# Substitutions in a minibinder against a MIP18 family-like protein

A phenylalanine near the amino terminus of the target, a MIP18 family-like domain-containing protein from Hyphomicrobiales, offered an aromatic ring to an 86-residue helical minibinder. The site continued along a helix of mixed nonpolar and charged residues and across neighboring strands and loops.

Target sequence: MSFPARLQIEADIRAALHAVIDPELGFNIVDLGMVYAIGVDDEGAAAIVMTTTTRFCPASGLLQDAVTKRAGAVPGVTAVTVELCYDPPWGPEMMSPEVSAQF

Starting binder sequence: SKRDELEELLREMLKSPSNRVSKRNLARKIQEFLREIDELDEDEVREAARLLIDRIEELMRQMRNDKHLQRVLRKIKRFFEDILAQ

Folding the sequences together gives this model.
């Protein structure tokens, strides 16, 4: 699949992840700045790197499952992997201006 | 050249140790763009540039407290904005 097509699928994945809500803060994980990377290969396999707002978050498995489900529903996606990463650790500065304004 | 300047800016972005995953992901996408640009039509080039600007802006938000990286990312973003202005 072409580079522009892969880039568009990545954007579609990011849009779909707005449906995934962090249970600790109650906002979607994209606006919270919890999605660190999205990549799509030539076969449509998506690799997503994300974080949680605290280390050892008990909801991490739930969040990873929700991300897998939402990304996997995007047309052109054939497989999804999700990795947790805490480098950098999440901080409030990562939130979108709209979410940040509510604090 | 503008291409050489962009590649130097990517090297500068990657020198710092913070947010390595996000920075490497962005750099890879920009490097793919540079490899493919001669095979893309004008509409494809513009759409890819628009999408890359969105990713640059997201990284700028994640790194808003790193003033040096902000300056580097603004210059990288300018490259793609210039494409859209043509």
């Amino acid at each position: 699949m072409s580079f522009p097509a892969r880039l568009q699928i990545e954007a579609d994945i990011r849009a779909a992840l707005h449906a995934v809500i962090d249970p600790e803060l109650g906002f979607n994980i994209v606006d919270l700045g919890m999605v660190y990377a999205i990549g799509v290969d030539d076969e449509g396999a998506a690799a997503i790197v994300m974080t949680t707002t605290t280390r050892f978050c008990p909801a991490s498995g739930l969040l990873q499952d929700a991300v897998t489900k939402r990304a996997g529903a995007v047309p052109g996606v054939t497989a999804v992997t999700v990795e947790l990463c805490y480098d950098p650790p999440w901080g409030p500065e990562m939130m979108s201006p709209e979410v940040s304004a509510q604090f | 050249s503008k291409r050489d300047e962009l590649e130097e800016l990517l090297r500068e972005m990657l020198k710092s140790p913070s947010n390595r995953v996000s920075k490497r992901n962005l750099a890879r996408k920009i490097q793919e763009f540079l490899r493919e640009i001669d095979e893309l039509d004008e509409d494809e080039v513009r759409e890819a540039a628009r999408l890359l600007i969105d990713r640059i802006e997201e990284l700028m938000r994640q790194m808003r407290n790193d003033k040096h990286l902000q300056r580097v990312l603004r210059k990288i973003k300018r490259f793609f904005e210039d494409i859209l202005a043509q």

Nothing here was measured: the structures were computed, and each outcome came from comparing predicted interfaces. Every variant was built from, and judged against, the best design up to that point, called the parent.

## Trp32, Asn33, Leu36 and Lys64

The first variant had tryptophan in place of Glu32, asparagine in place of Phe33, leucine in place of Glu36 and lysine in place of Arg64. In the parent, Glu32 and Phe33 lay against target Phe3, which Glu36 grazed. Glu32 also formed a salt bridge with target Arg6, while Arg64 hydrogen-bonded to the backbone of target Glu93 and Met95.

The variant underperformed severely in silico. No reliable complex emerged, so its contacts were unknown. Disturbed packing around target Phe3 was a plausible cause, but no single substitution could be blamed.

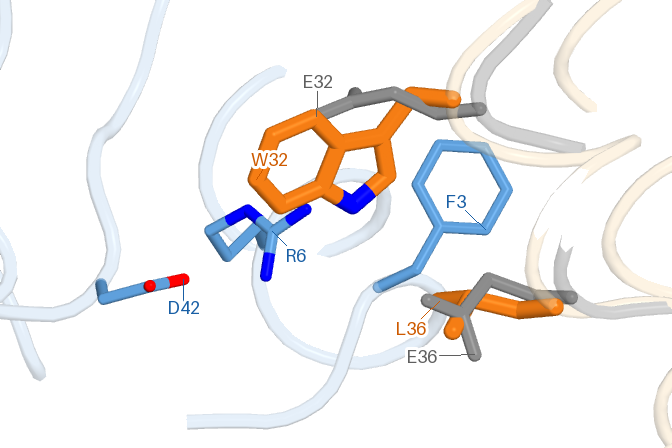
Tryptophan in place of Glu32 and leucine in place of Glu36, laid onto the parent's pose, with old side chains gray, new ones orange, and target Phe3, Arg6 and Asp42 blue. Here and below, any dashes link polar atoms that lie close in one sampled model; the text goes by what most predictions agree on, which may be fewer bonds.

## Serine in place of Val21

Val21, in the binder's second helix, rested against target Val49. Serine in its place was predicted to be harmful. It hardly reached Val49, suggesting that a small polar group covered this nonpolar strand residue poorly.

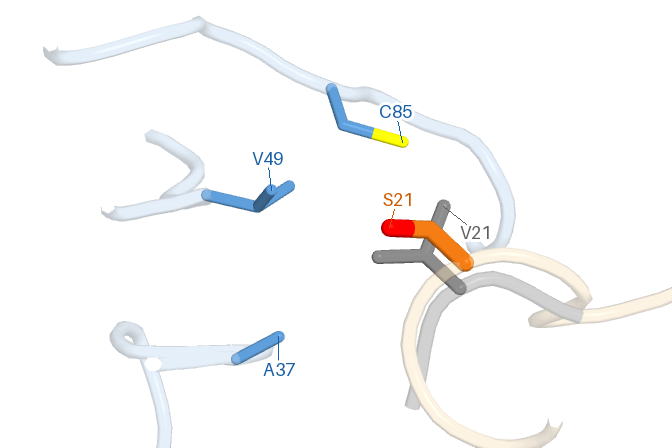
Serine in place of Val21, with target Ala37, Val49 and Cys85.

## Isoleucine in place of Phe33

Farther along that helix, Phe33 met the ring of target Phe3. With isoleucine in its place, the binder underperformed in silico. Ile33 still touched Phe3, as binder Lys29 now did, but Glu44 left target Pro4 and Arg64 lost its bond to target Met95. A branched side chain may have seated the binder differently from a flat ring.

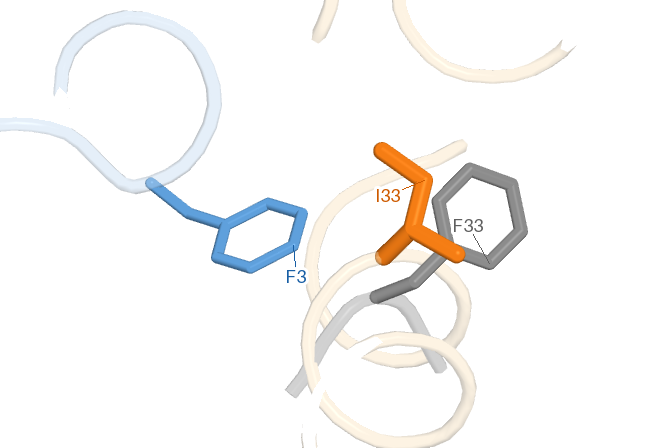
Isoleucine in place of Phe33, with target Phe3.

## Tyrosine in place of Arg64

From a binder loop, Arg64 leaned on target Glu93 and bonded to the backbone there and at Met95. Tyrosine in its place was predicted to be harmful. The ring kept the packing but neither hydrogen bond, and binder Leu52 parted from target Leu7. These losses apparently outweighed new contacts elsewhere, including a salt bridge from Glu58 to target Arg14.

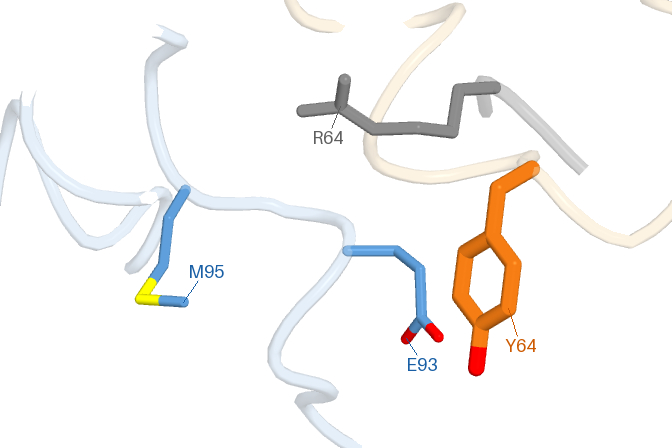
Tyrosine in place of Arg64, with target Glu93 and Met95.

## Glutamate in place of Arg61

Arg61, in the binder's third helix, touched target Ser96, and glutamate in its place reversed the charge. This variant outperformed the parent in silico and replaced it.

The pose shifted. Binder Val21 moved from target Val49 to Tyr36 and Pro88, Asn25 took over from Ser22 in bonding to the Tyr36 backbone, and Asn19 left target Pro88. Glu61 itself lay near the like charge of target Glu98, so its own contacts did not explain the gain.

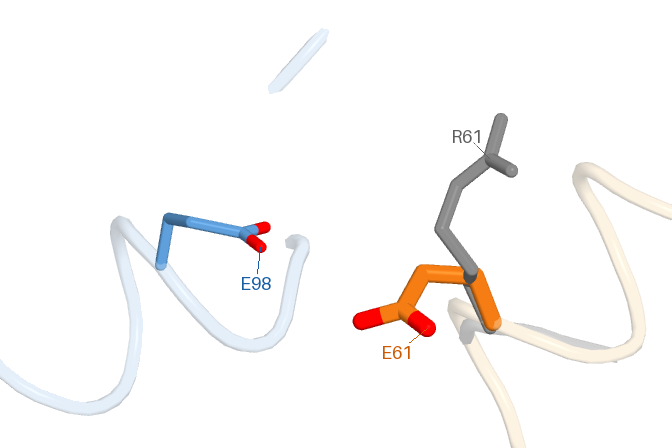
Glutamate in place of Arg61, with target Glu98 and the old binder laid onto the new pose.

## Alanine in place of Ser22

In the new parent, Ser22 had no steady partner on the target. Alanine in its place was predicted to be harmful. Ala22 only brushed target Tyr36, and the pose moved again: Val21 returned to target Val49, Asn25 traded its Tyr36 bond for contact with target Ala37, and Lys29 bonded to the backbone of target Ile38. The hydroxyl may have influenced seating, though the contacts gave no clear reason.

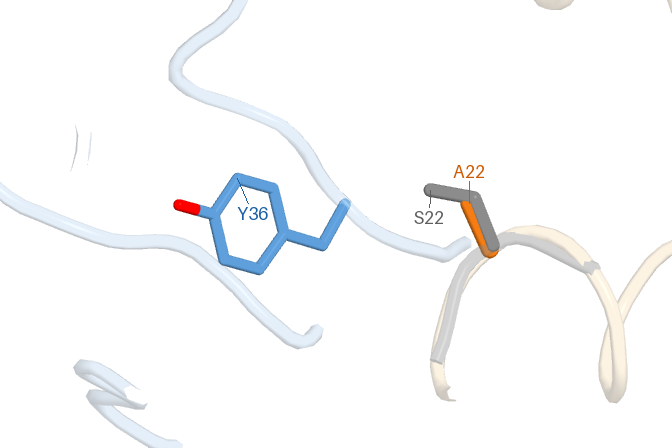
Alanine in place of Ser22, with target Tyr36 and the old binder laid onto the new pose.

## Met40, Arg47, Asp58 and Ser65

This variant had methionine in place of Leu40, arginine in place of Glu47, aspartate in place of Glu58 and serine in place of Asn65. Loop residue Leu40 had covered target Phe3 and Pro4, Glu47 had touched Pro4, and Glu58 had paired with target Arg14. Asn65 had no steady contact.

Together the substitutions were predicted to be helpful, and all four passed into the next parent. Met40 covered the same residues, Asp58 packed against Arg14 while keeping the salt bridge, Arg47 skimmed target Pro4 and Gln8, and Ser65 stayed free. A shift in pose restored the starting contacts of binder Asn19, Val21 and Ser22. A closer fit at Arg14 or methionine's flexibility may have contributed, but neither was tested alone.

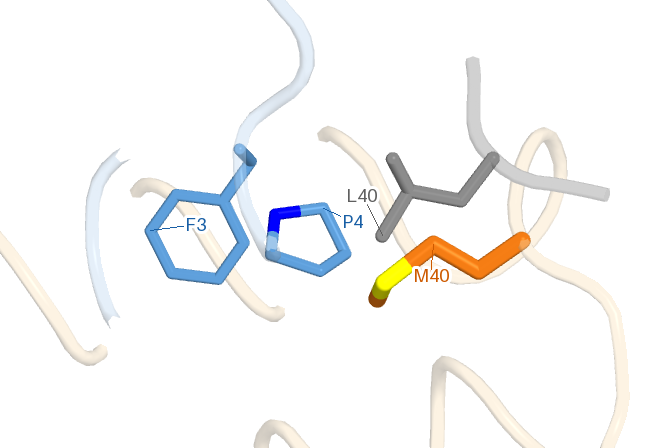
Methionine in place of Leu40, with target Phe3 and Pro4.

## Isoleucine in place of Leu10

Leu10, in the binder's first helix, made no lasting contact with the target. Isoleucine in its place was predicted to be harmless, and with nothing gained the parent was kept. Ile10 also stayed off the interface, which probably explained why this conservative exchange mattered so little.

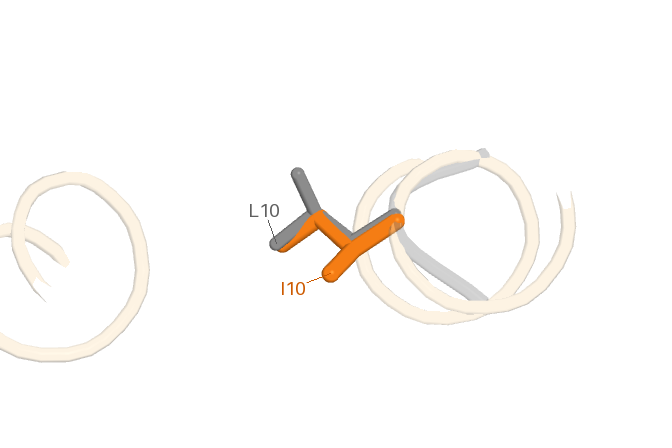
Isoleucine in place of Leu10, with no target residue near enough to draw.

## Val28, Gln29, Asn36 and Lys47

Next came valine in place of Arg28, glutamine in place of Lys29, asparagine in place of Glu36 and lysine in place of Arg47. Lys29 had lain along target Leu7, paired with Glu10 and bonded to the Ile38 backbone. Glu36 had touched target Phe3, Arg47 had skimmed Pro4 and Gln8, and Arg28 had no steady partner.

The combination underperformed in silico. Gln29 still met Leu7 and hydrogen-bonded to Glu10, but the salt bridge and backbone bond were gone, and binder Asp58 lost target Arg14. Asn36 stayed on Phe3, Lys47 bonded to Gln8, and Val28 remained free. The lost charge pairs offered a likely, though unisolated, explanation.

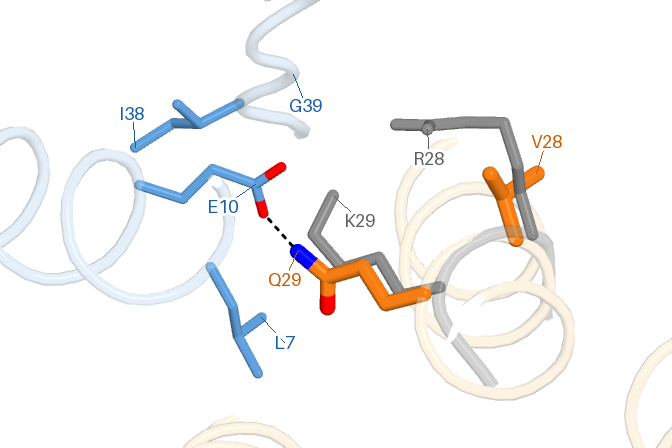
Glutamine in place of Lys29 and valine in place of Arg28, with target Leu7, Glu10, Ile38 and Gly39.

## Glutamate in place of His68

His68 sat in the binder's fourth helix without a steady target contact. Glutamate in its place made no appreciable difference in silico and was not carried forward. The new charge presumably had nothing on the target to attract or repel.

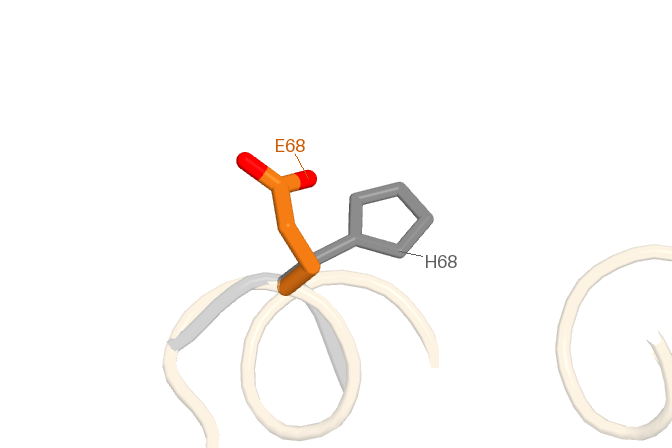
Glutamate in place of His68, with no target residue near enough to draw.

## Ile36, Trp44, Met47 and Asp52

Here the binder received isoleucine in place of Glu36, tryptophan in place of Glu44, methionine in place of Arg47 and aspartate in place of Leu52. All faced the target's first helix: Glu36 at Phe3, Glu44 at Pro4, Arg47 loosely at Pro4 and Gln8, and Leu52 at Leu7.

The set was predicted to be very harmful, and the binder could not be placed with confidence. Burying a carboxylate against leucine is generally costly, and tryptophan may have crowded Pro4, but both explanations remained conjecture.

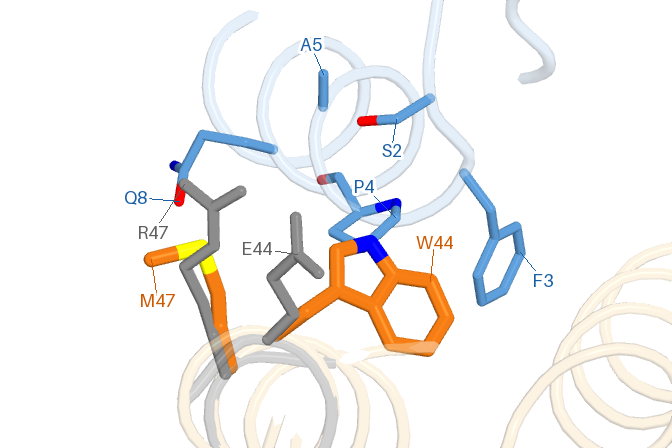
Tryptophan in place of Glu44 and methionine in place of Arg47, laid onto the parent's pose, with target Ser2, Phe3, Pro4, Ala5 and Gln8.

## Val47, Arg48, Glu58 and Gly62

The third helix was given valine in place of Arg47, arginine in place of Ala48, glutamate in place of Asp58 and glycine in place of Gln62. Arg47 had grazed target Pro4 and Gln8, and Ala48 target Phe3 and Leu7. Asp58 had paired with target Arg14, while Gln62 had bonded to the backbone of target Gly33 and rested on Met94.

In silico, the variant underperformed by a wide margin and yielded no trustworthy pose. Arginine may not have fitted the space left by alanine, while glycine removed a contacting side chain and could have loosened the helix. Their effects could not be separated.

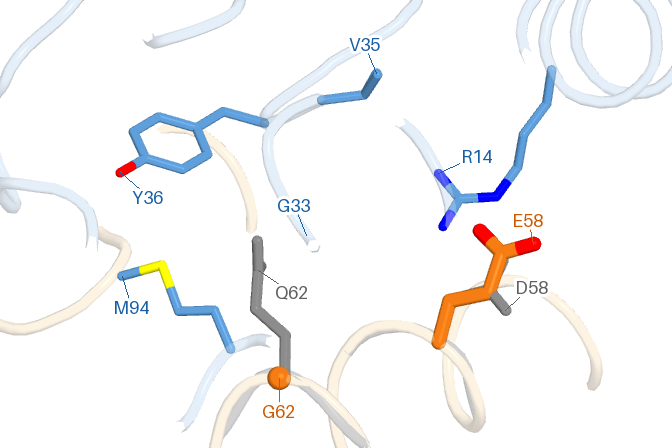
Glycine in place of Gln62 and glutamate in place of Asp58, laid onto the parent's pose, with target Arg14, Gly33, Val35, Tyr36 and Met94.

## Phenylalanine in place of Asn25

Binder Asn25 lay against Ala37 on a target strand. Phenylalanine in its place was predicted to be harmless, and the parent stood. The ring spread over target Ala37, Ile38 and Gly39, suggesting that the strand had room for bulk but did not reward it.

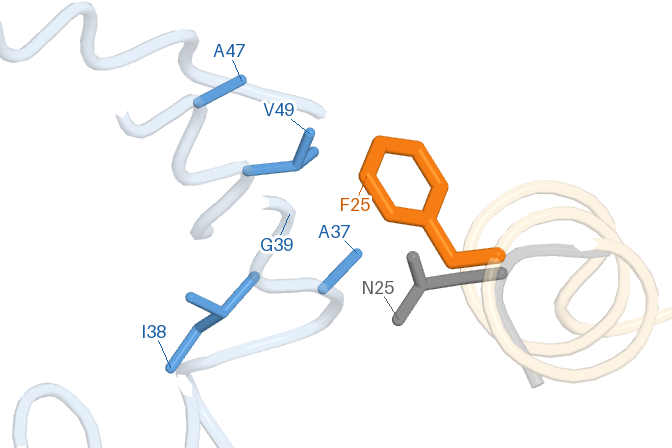
Phenylalanine in place of Asn25, with target Ala37, Ile38, Gly39, Ala47 and Val49.

## Asn22, Val51, Lys55 and Glu58

This variant combined asparagine in place of Ser22, valine in place of Leu51, lysine in place of Arg55 and glutamate in place of Asp58. Ser22 had bonded to the backbone of target Tyr36, and Leu51 had covered target Leu7 and Gln8. Arg55 had sat near the like charge of target Arg14, the partner of Asp58.

The predicted harm was large. Asn22 touched Tyr36 without the hydrogen bond, Val51 reached only Leu7, and binder Gln62 lost target Gly33 and Met94. Although Glu58 kept Arg14 and Lys55 gained a salt bridge with target Glu10, better charge pairing apparently could not offset the lost packing and backbone bonds.

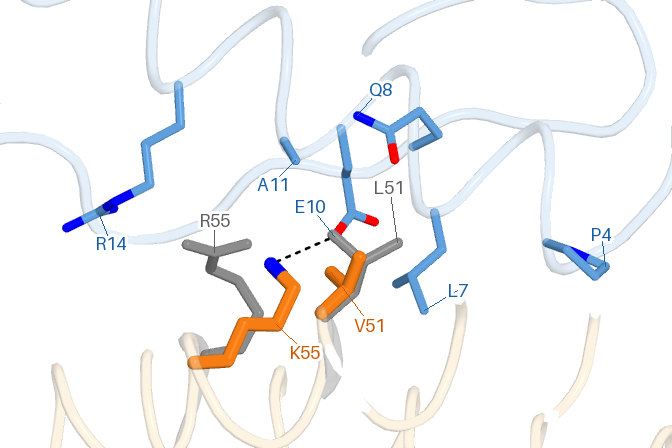
Valine in place of Leu51 and lysine in place of Arg55, with target Pro4, Leu7, Gln8, Glu10, Ala11 and Arg14.

## Phenylalanine in place of Arg47

Binder Arg47 made only glancing contact with target Pro4 and Gln8. With phenylalanine in its place, the variant roughly matched the parent in silico and was not adopted. The ring settled against both residues, so extra packing here seemed to count for little.

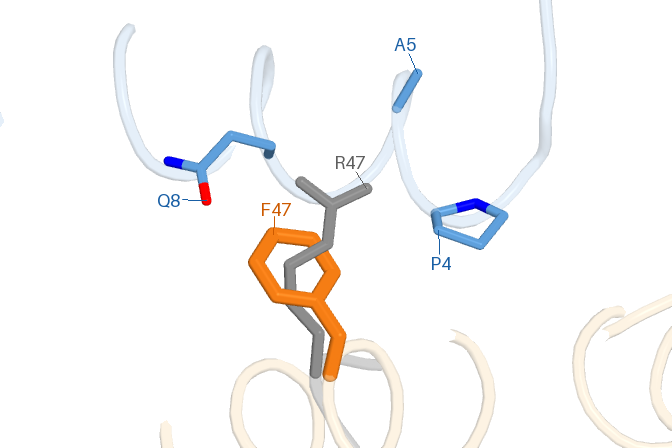
Phenylalanine in place of Arg47, with target Pro4, Ala5 and Gln8.

## Phenylalanine in place of Glu32

Binder Glu32 both flanked target Phe3 and paired with target Arg6. Phenylalanine in its place was predicted to be harmful. It kept the Phe3 contact but could not form the salt bridge, which was probably the main cost. Nearby, binder Ala48 gained contact with Phe3 as Glu36 lost it.

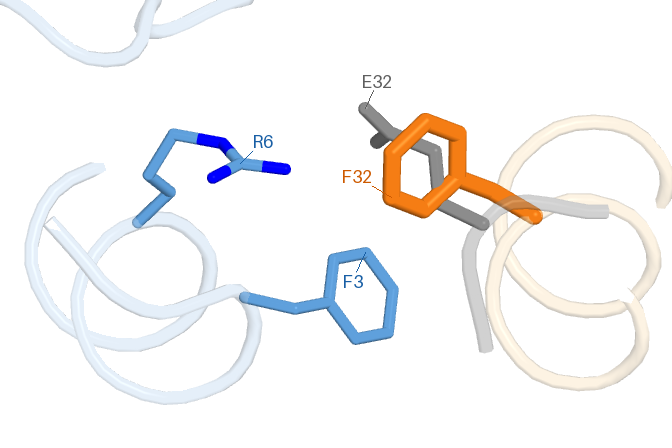
Phenylalanine in place of Glu32, with target Phe3 and Arg6.

## The design with Met40, Arg47, Asp58, Glu61 and Ser65

The best design carried glutamate in place of Arg61 together with the joint substitutions at positions 40, 47, 58 and 65. It far outperformed the starting binder in silico, and its interface was predicted with confidence.

Final binder sequence: SKRDELEELLREMLKSPSNRVSKRNLARKIQEFLREIDEMDEDEVRRAARLLIDRIEDLMEQMRSDKHLQRVLRKIKRFFEDILAQ

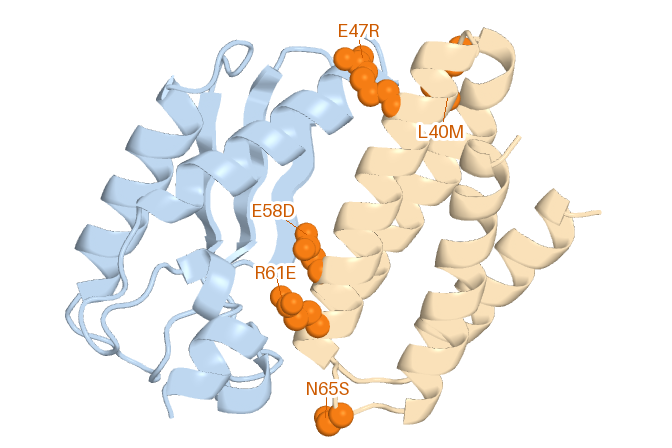
The final complex, with the target pale blue, the binder pale orange and side chains that differ from the start as orange spheres.

## What the predictions favored

The predictions favored nonpolar cover for target Phe3, Pro4 and Leu7, supplied by binder Phe33, Met40, Leu51 and Leu52, with a ring preferred to isoleucine at position 33. Complementary charges bordered this patch: binder Glu32 met target Arg6, Lys29 met Glu10, and Asp58 met Arg14. At the target's strands, valine suited binder position 21 and serine position 22, while Gln62 and Arg64 offered hydrogen bonds to the backbone of target loops. Glutamate was preferred to arginine at position 61, for reasons the contacts left unclear.

The single substitutions argued against making position 21 small and polar, removing the hydroxyl at 22, or trading the polar interactions at 32 and 64 for aromatic rings. Combined substitutions cast less certain doubt on a neutral residue at 29, bulk at 44 or 48, a shorter side chain at 51, charge at 52 and glycine at 62. Rings at 25 and 47 were tolerated, but their added contact brought no predicted gain.